Target, the bacterial thiamine biosynthesis protein ThiJ: MRVLFPLPTHDFDPTESSIPWRALVDAGHEVVFATPDGRPSHADDRIISGRGFALWRQFLRAGVHARDTYAEMAASDAFQHPLRYDDLDLKAFDGVVLTGGHAPGMKSYLESPIVQALVAEHMRAGKPVGAICHGVLVAARARDPQTGRSVLHGRKTTALTRAQELTAWALTGLWLGSYYRTYPKTVQDEVTEALASPDDFISGPFSIRREGPRKPGIGFVVRDRNYVSGRFYVDAYRFAEAYLDIIQTRAA

Starting binder, a nanobody of 124 residues: QVQLVESVGGLVQPGDSLRLSCAASGPNFNSYHMAWFRQVPGKEREFVSHISRAGFTYYADSVEGRFTISRDSAKRTVYLQMNTLAPEDTAAYYCAADNGFALYYADPSSYDSWGQGTLVTVSS

Structure prediction before any mutation:
């Protein structure tokens, strides 16, 4: 299976990208990256380094396995030679993974009509679509050309919850300002406006405990047919597992 | 539903090397992620090493640099080369396999198939 990871110019989340990437390549699938201009992207430097998180560093910095996995992803040939958005053939892939991140560099990806069109084609074709955190905004903004509505209209989904977004902002806002607030409207609020009912947004249980190779089991995802969504980095392993299950069920 | 058989372990001196092997029987060896765990009586099974079907390797901090995991698809066998052995490495060593999600590689509950174990004793 050939899976596309569209990325912004910079500022994507290293956990939410690299963990699904590792799961797919370990299972023998091909991952292809795309960036707005075809140059390699790089993850959010604060999340990698922990710089600027002060006392909250142990919760907000990416974990060791995720940082190591991101370094391996970044060194890969596919990551170093991404496709350009303008050169994408929307039908050339077997699936798509929409990674998260909240810093301003994400806007080049979150606002791209080409990435939105790619998601709409995958949803139309019943091809696997995964979206985590802010990546769910791309799906919410992708329009079904038949109905004029979001491709998420009539689907159940999760995303970065209002509580999680505002908590991160409250803990850091005095010196990081709006670093955790990509847009004035929260991710959950925008995604919910795209749904057929507010009840189709599923927040899941509260959690700040990240998964890892020794600590499975508390991540939360929402699956609706070919579509799977997660909230943020604590869900990254469960999200990768659920997306891989969809891909491998379709390949069988 | 792969069957796993470990090689005979042994009694060795500190600083010695020992190579364990694990022969897999059943279909689709190339679809399995393989691991070694070890257990001291009265303690939980401890992660030692993992090799994915794609060949990516992971090690517990306590063995990294001393142990090497490898696989041979032609022989349907996984190996654990253990160098610079210390008394702390004394344990029953288990081979494990799974054909599902590999990223919980250090959790014993993530593996569906297990060998019967082989004892490695390092003199103190």
């Amino acid at each position: 299976m050939r899976v596309l990871f569209p990325l912004p110019t910079h500022d994507f989340d290293p956990t939410e990208s690299s963990i699904p990437w590792r799961a797919l390549v370990d299972a023998g699938h091909e991952v292809v990256f795309a960036t707005p201009d075809g140059r390699p992207s790089h993850a959010d430097d604060r999340i990698i380094s922990g710089r600027g998180f002060a006392l909250w560093r142990q919760f907000l910095r990416a974990g060791v396995h995720a940082r190591d996995t991101y370094a391996e992803m970044a060194a890969s040939d596919a990551f170093q030679h991404p496709l350009r958005y303008d050169d994408l053939d929307l039908k050339a892939f077997d699936g798509v993974v929409l990674t998260g991140g909240h810093a301003p560099g994400m806007k080049s990806y979150l606002e791209s009509p080409i990435v939105q069109a790619l998601v709409a084609e995958h949803m139309r074709a019943g091809k696997p679509v995964g979206a985590i955190c802010h990546g769910v905004l791309v799906a919410a903004r992708a329009r079904d050309p038949q109905t004029g509505r979001s491709v998420l209209h009539g689907r159940k989904t999760t995303a970065l919850t209002r509580a999680q977004e505002l908590t991160a902002w409250a803990l850091t806002g005095l010196w990081l300002g709006s670093y955790y607030r990509t847009y004035p409207k929260t991710v959950q609020d925008e995604v919910t406006e795209a749904l057929a009912s507010p009840d189709d947004f599923i927040s899941g249980p509260f959690s700040i405990r990240r998964e890892g190779p020794r600590k499975p089991g508390i991540g939360f995802v929402v699956r609706d047919r070919n579509y799977v969504s997660g909230r943020f980095y604590v869900d990254a392993y469960r999200f990768a597992e659920a997306y891989l299950d969809i891909i491998q069920t379709r390949a069988a | 539903q792969v069957q796993l058989v470990e090689s005979v372990g042994g009694l060795v001196q500190p600083g010695d090397s020992l190579r364990l092997s694990c022969a897999a029987s059943g279909p689709n060896f190339n679809s399995y992620h393989m691991a070694w765990f070890r257990q001291v009586p009265g303690k939980e099974r401890e992660f030692v090493s993992h090799i994915s079907r794609a060949g990516f390797t992971y090690y517990a901090d306590s063995v990294e640099g001393r142990f090497t995991i490898s696989r041979d698809s032609a022989k349907r066998t996984v190996y654990l080369q253990m160098n610079t052995l210390a008394p702390e490495d004394t344990a029953a060593y288990y081979c494990a396999a799974d054909n599902g999600f590999a990223l919980y590689y250090a959790d014993p509950s993530s593996y569906d198939s297990w060998g019967q174990g082989t004892l490695v004793t390092v003199s103190s």

The site combines helical surface, including the target's Ile19 to Asp26, His65 and Tyr237 to Glu241, with a loop running from Glu211 to Pro216. The binder's CDR2 meets the target's Arg22 and Asp26, while its CDR3 lies across the helices and reaches the loop. Numbering is sequential along each chain rather than by an antibody scheme. Every complex here is modeled, so structures and binding outcomes are predictions, not measurements. Each trial alters the working design, the best binder so far, which is initially the starting sequence.

Trial 1 makes two CDR3 changes, L103Q and A106I. Leu103 rests against the target's Ile19, Arg22, Ala23 and Tyr237, while Ala106 touches the target's Pro213 and Arg214 and shares a backbone hydrogen bond with Pro213. The pair is expected to hurt binding badly, and the model cannot place the variant reliably. A polar amide may suit Leu103's largely nonpolar surroundings poorly, though either change could be responsible.

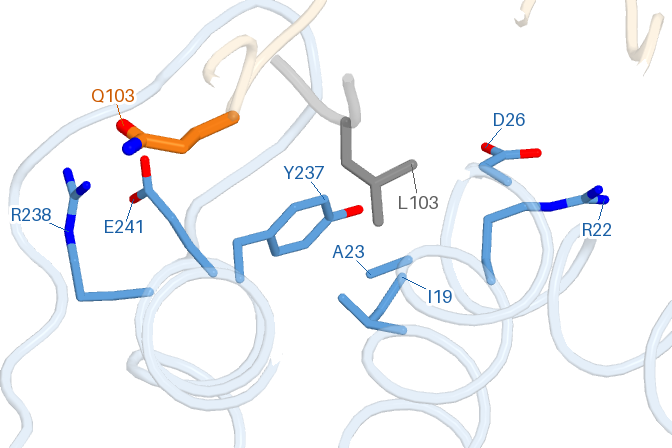
L103Q laid onto the earlier pose near the target's Ile19, Arg22, Ala23 and Tyr237, with the old side chain gray, the new one orange and target residues blue. The close-ups each come from a single predicted structure, whose polar contacts are dashed; the text counts only contacts that most of the models share.

Trial 2 revisits those helix and loop contacts with L103I and A106K. A large loss is again expected, with no dependable pose. Isoleucine stays nonpolar but branches closer to the backbone, and lysine brings positive charge near the target's Arg214. Either could interfere.

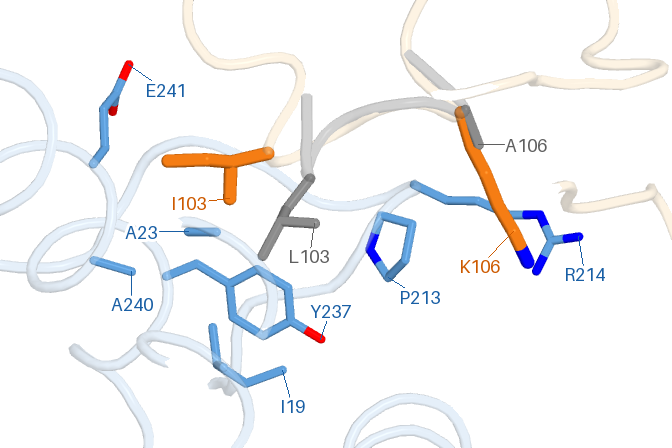
L103I and A106K laid onto the earlier pose beside the target's Ile19, Ala23, Tyr237, Pro213 and Arg214.

Trial 3 applies S52N to the CDR2 serine that hydrogen-bonds to the target's Asp26. This alone is expected to hurt greatly, leaving the binding mode uncertain. Asparagine can also donate a hydrogen bond, so its extra bulk or different geometry is the likelier problem.

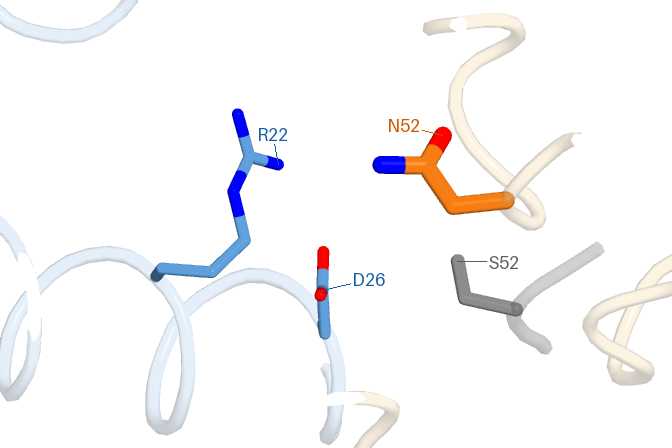
S52N beside the target's Arg22 and Asp26.

Trial 4 combines F101Y with A106V. The CDR3 residue Phe101 lies on the target's Ala23, Ala240 and Glu241, and Ala106 sits against the loop. Predicted binding suffers heavily, and no convincing complex emerges. The added hydroxyl or the branched valine may fit poorly, but their effects cannot be separated.

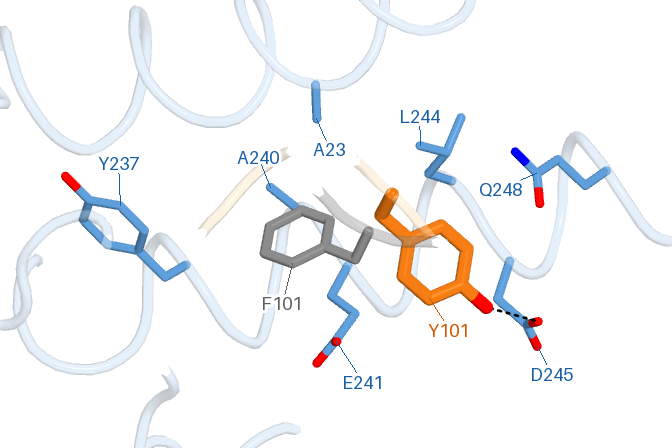
F101Y near the target's Ala23, Tyr237, Ala240 and Glu241.

In trial 5, F101A and L103I alter both nonpolar side chains flanking the target's Ala23. Together they are expected to hurt severely, and the binder's position is unresolved. Removing a ring while reshaping its neighbor plausibly weakens the packing against the helices.

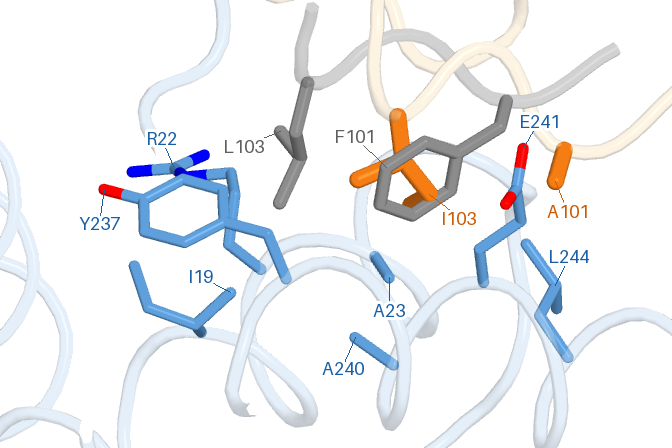
F101A and L103I among the target's Ile19, Ala23, Tyr237 and Ala240.

Trial 6 pairs Y58L with F101L, replacing a CDR2 tyrosine that hydrogen-bonds to the target's Arg22 and the ring on its Ala23, Ala240 and Glu241. The expected damage is large, with no trustworthy pose. Leucine cannot make the tyrosine's hydrogen bond, though the change at 101 may also contribute.

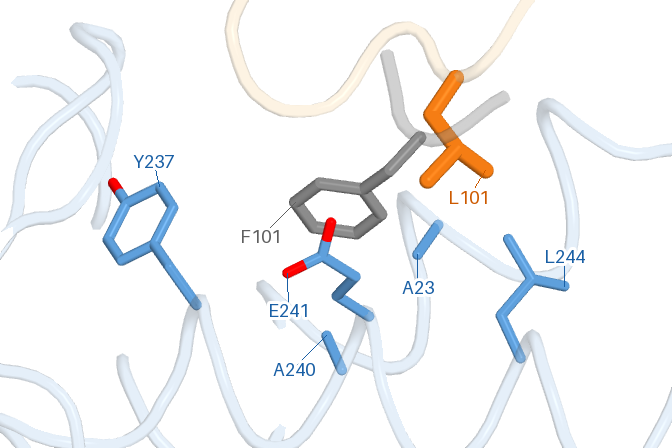
F101L facing the target's Ala23, Ala240 and Glu241.

Trial 7 introduces S52R and R53N in CDR2, where Ser52 bonds to the target's Asp26 and Arg53 only grazes Asp26 and Ala27. These changes are expected to hurt sharply, and the variant finds no settled position. Arginine could in principle pair with Asp26, but position 52 may lack room, as the asparagine result also suggests.

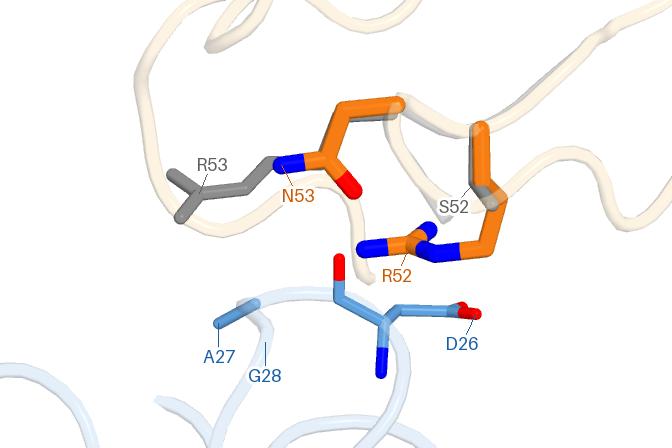
S52R and R53N laid onto the earlier pose by the target's Asp26 and Ala27.

Trial 8 makes F56H and N99K. In CDR2, Phe56 covers the target's Arg22, Val25 and Asp26, while Asn99 in CDR3 has no lasting target contact. The pair is expected to help, and it enters the working design. His56 keeps only the Arg22 contact, Lys99 makes no stable one, and Ser52 loses its bond to Asp26. A smaller, polar ring may suit this charged surface, but the contacts do not explain the gain.

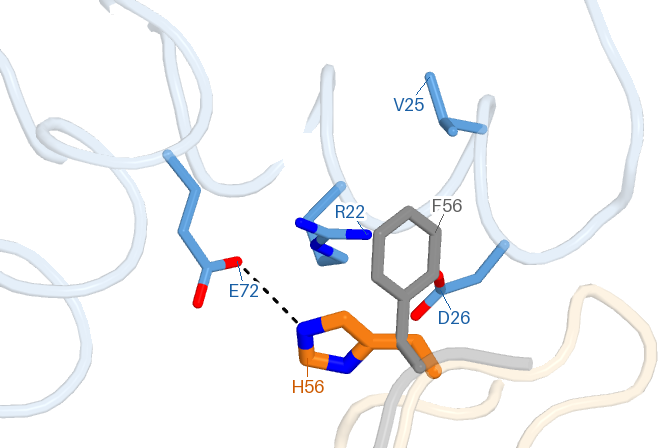
F56H with the target's Arg22, Val25, Asp26 and Glu72.

Trial 9 tests L103I alone, at the leucine lying against the target's Ile19, Arg22, Ala23 and Tyr237. It is expected to hurt a great deal, and no reliable pose is found. Since the two residues are isomers, shape probably matters here as well as hydrophobicity. This change could by itself account for trials 2 and 5.

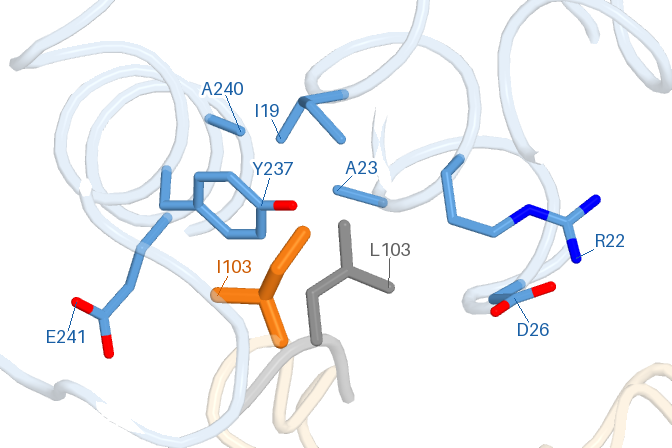
L103I surrounded by the target's Ile19, Arg22, Ala23 and Tyr237.

Trial 10 brings D98H and F101V into CDR3. Asp98 has no persistent target contact, and Phe101 now touches the target's Ala23, Tyr237, Ala240 and Glu241. Both changes are carried forward, as together they are expected to help. Val101 meets the target's Ala23, Glu241 and Leu244, the binder's Ala102 gains contact with Asp26, and His98 forms no steady contact. A compact side chain may let CDR3 settle against the helices, although replacing the negative charge at 98 could matter too.

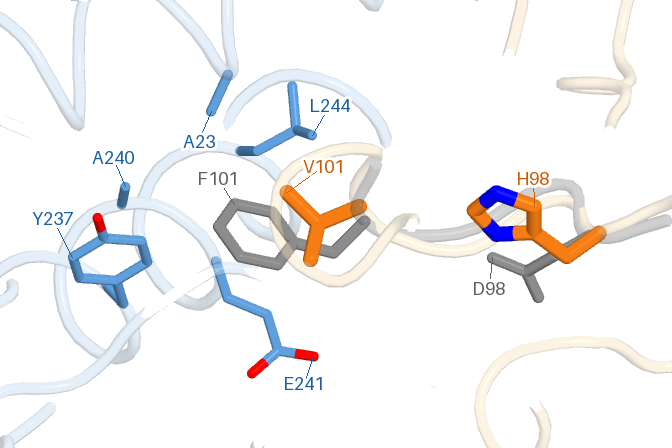
F101V and D98H, with the target's Ala23, Glu241 and Leu244.

Trial 11 tries V101Y and A106H. Val101 touches the target's Ala23, Glu241 and Leu244, while Ala106 lies on Pro213 and Arg214, bonding to both through its backbone. The combination is expected to hurt and is dropped. Tyr101 bonds to the target's Tyr237 backbone and His106 to Arg214, and the binder's Tyr58 and Tyr104 gain bonds to His65 and Glu241. However, the backbone bond to Pro213 disappears, Leu103 leaves the target's Ile19, and Tyr104 stops packing against Tyr237. The new hydrogen bonds apparently fail to repay the disturbed fit.

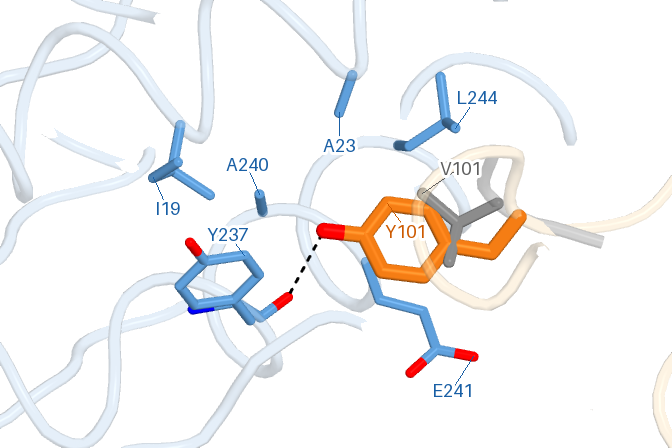
V101Y near the target's Ala23, Tyr237, Ala240 and Glu241.

Trial 12 changes only the alanine on the target's Pro213 and Arg214, with A106M. The methionine is expected to help and joins the working design. It retains contact with both residues and the backbone bond to Pro213, though not the one to Arg214. The binder's Tyr58 also gains packing and a hydrogen bond with the target's His65. A flexible, unbranched, uncharged side chain may lie along the loop without displacing the backbone.

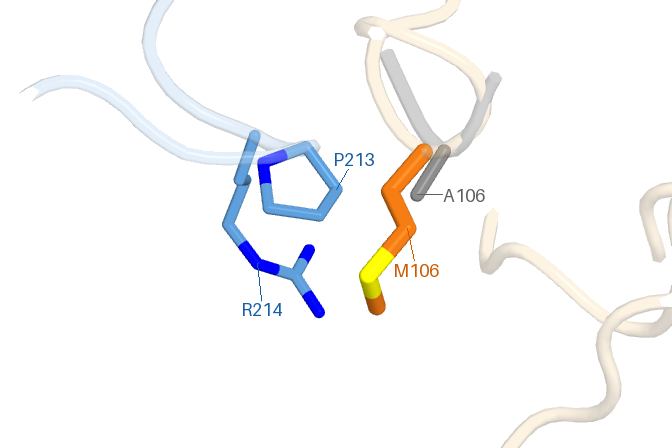
A106M against the target's Pro213 and Arg214.

Trial 13 combines L103V, at the contact with the target's Ile19, Arg22, Ala23 and Tyr237, with Y105L, at a CDR3 tyrosine resting on its Pro213. A steep drop in binding is expected, and the pose becomes uncertain. Valine shares isoleucine's early branching and is shorter, while leucine at 105 gives up a flat ring against proline. Either may be costly.

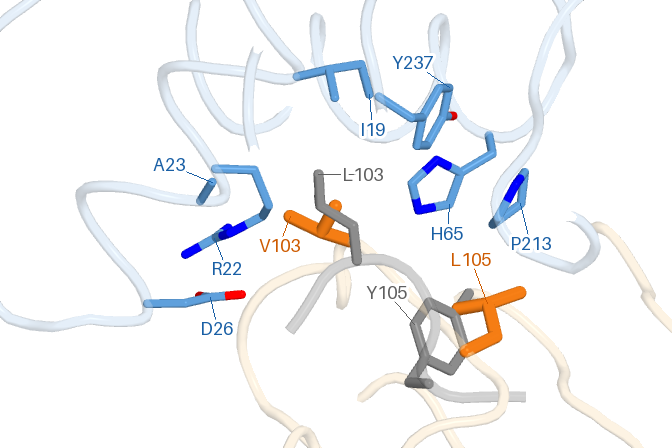
L103V and Y105L with the target's Ile19, Ala23, Tyr237, His65 and Pro213.

Trial 14 makes H56Y and Y104S. His56 by now hydrogen-bonds to the target's Arg22 and Glu72, while Tyr104 in CDR3 bonds to its Glu211 and lies against Pro216 and Tyr237. The changes are expected to hurt substantially, with no credible placement. Serine is probably too short to bridge loop and helix, and tyrosine may not reproduce the histidine's bonds.

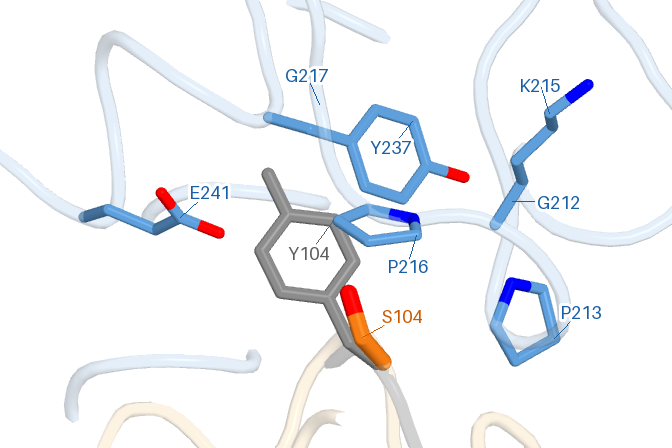
Y104S near the target's Pro213, Pro216 and Tyr237.

Trial 15 pairs Y58S, at the tyrosine bonded to the target's His65, with L103I, at the leucine on its Ile19, Arg22, Ala23 and Tyr237. This too is expected to hurt badly, so the working design stands. Ser58 bonds to the target's Arg22 instead, and Ser52 and Tyr105 gain bonds to the Asp26 backbone and His65. Ile103 shifts from the target's Ile19 and Arg22 toward Ala240 and Glu241, and Val101 loses Ala23. The shift fits the idea that isoleucine seats poorly, though Y58S may add to the loss.

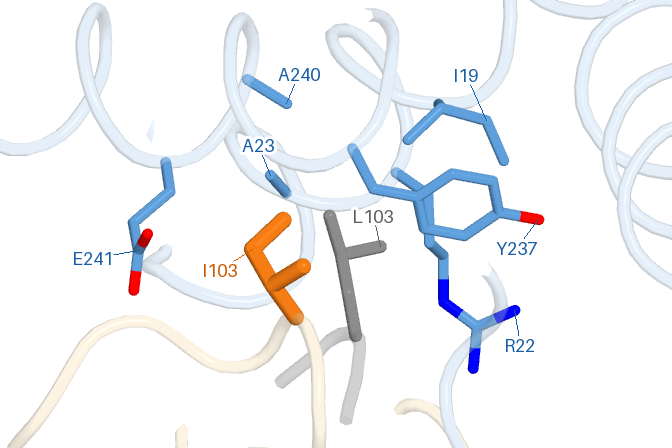
L103I amid the target's Ile19, Arg22, Ala23, Tyr237, Ala240 and Glu241.

The best design comes from trial 12 and carries F56H, D98H, N99K, F101V and A106M. It is expected to bind far better than the start, and its interface is modeled with confidence.

Final sequence: QVQLVESVGGLVQPGDSLRLSCAASGPNFNSYHMAWFRQVPGKEREFVSHISRAGHTYYADSVEGRFTISRDSAKRTVYLQMNTLAPEDTAAYYCAAHKGVALYYMDPSSYDSWGQGTLVTVSS

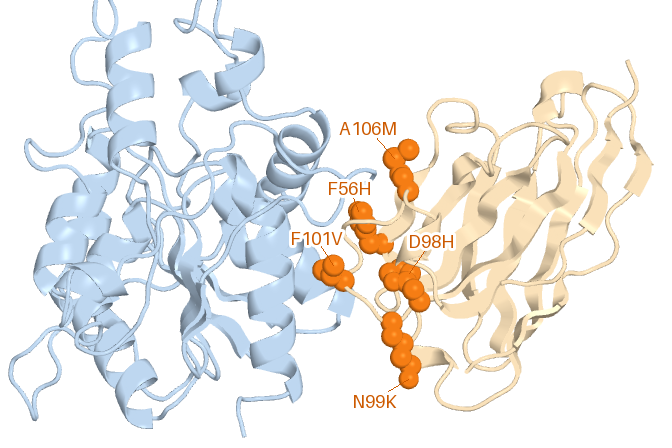
The final complex, with the target pale blue, the binder pale orange and side chains that differ from the start as orange spheres.

Against this target, the predictions favor leucine at binder position 103, seated among the target's Ile19, Arg22, Ala23 and Tyr237. At 106 they favor methionine, with the backbone bond to the target's Pro213 intact, and at 52 a small serine beside its Asp26. The evidence elsewhere comes from paired changes and is less firm. It supports a compact nonpolar valine at 101, histidine at 56 between the target's Arg22 and Glu72, and tyrosines at 58, 104 and 105 for its His65, Glu211 and Pro213, respectively. His98 and Lys99 accompany predicted gains without steady target contact. The predictions argue against isoleucine at 103, and probably valine or glutamine, as well as larger residues at 52 and extra hydrogen bonds that come at the expense of CDR3 packing.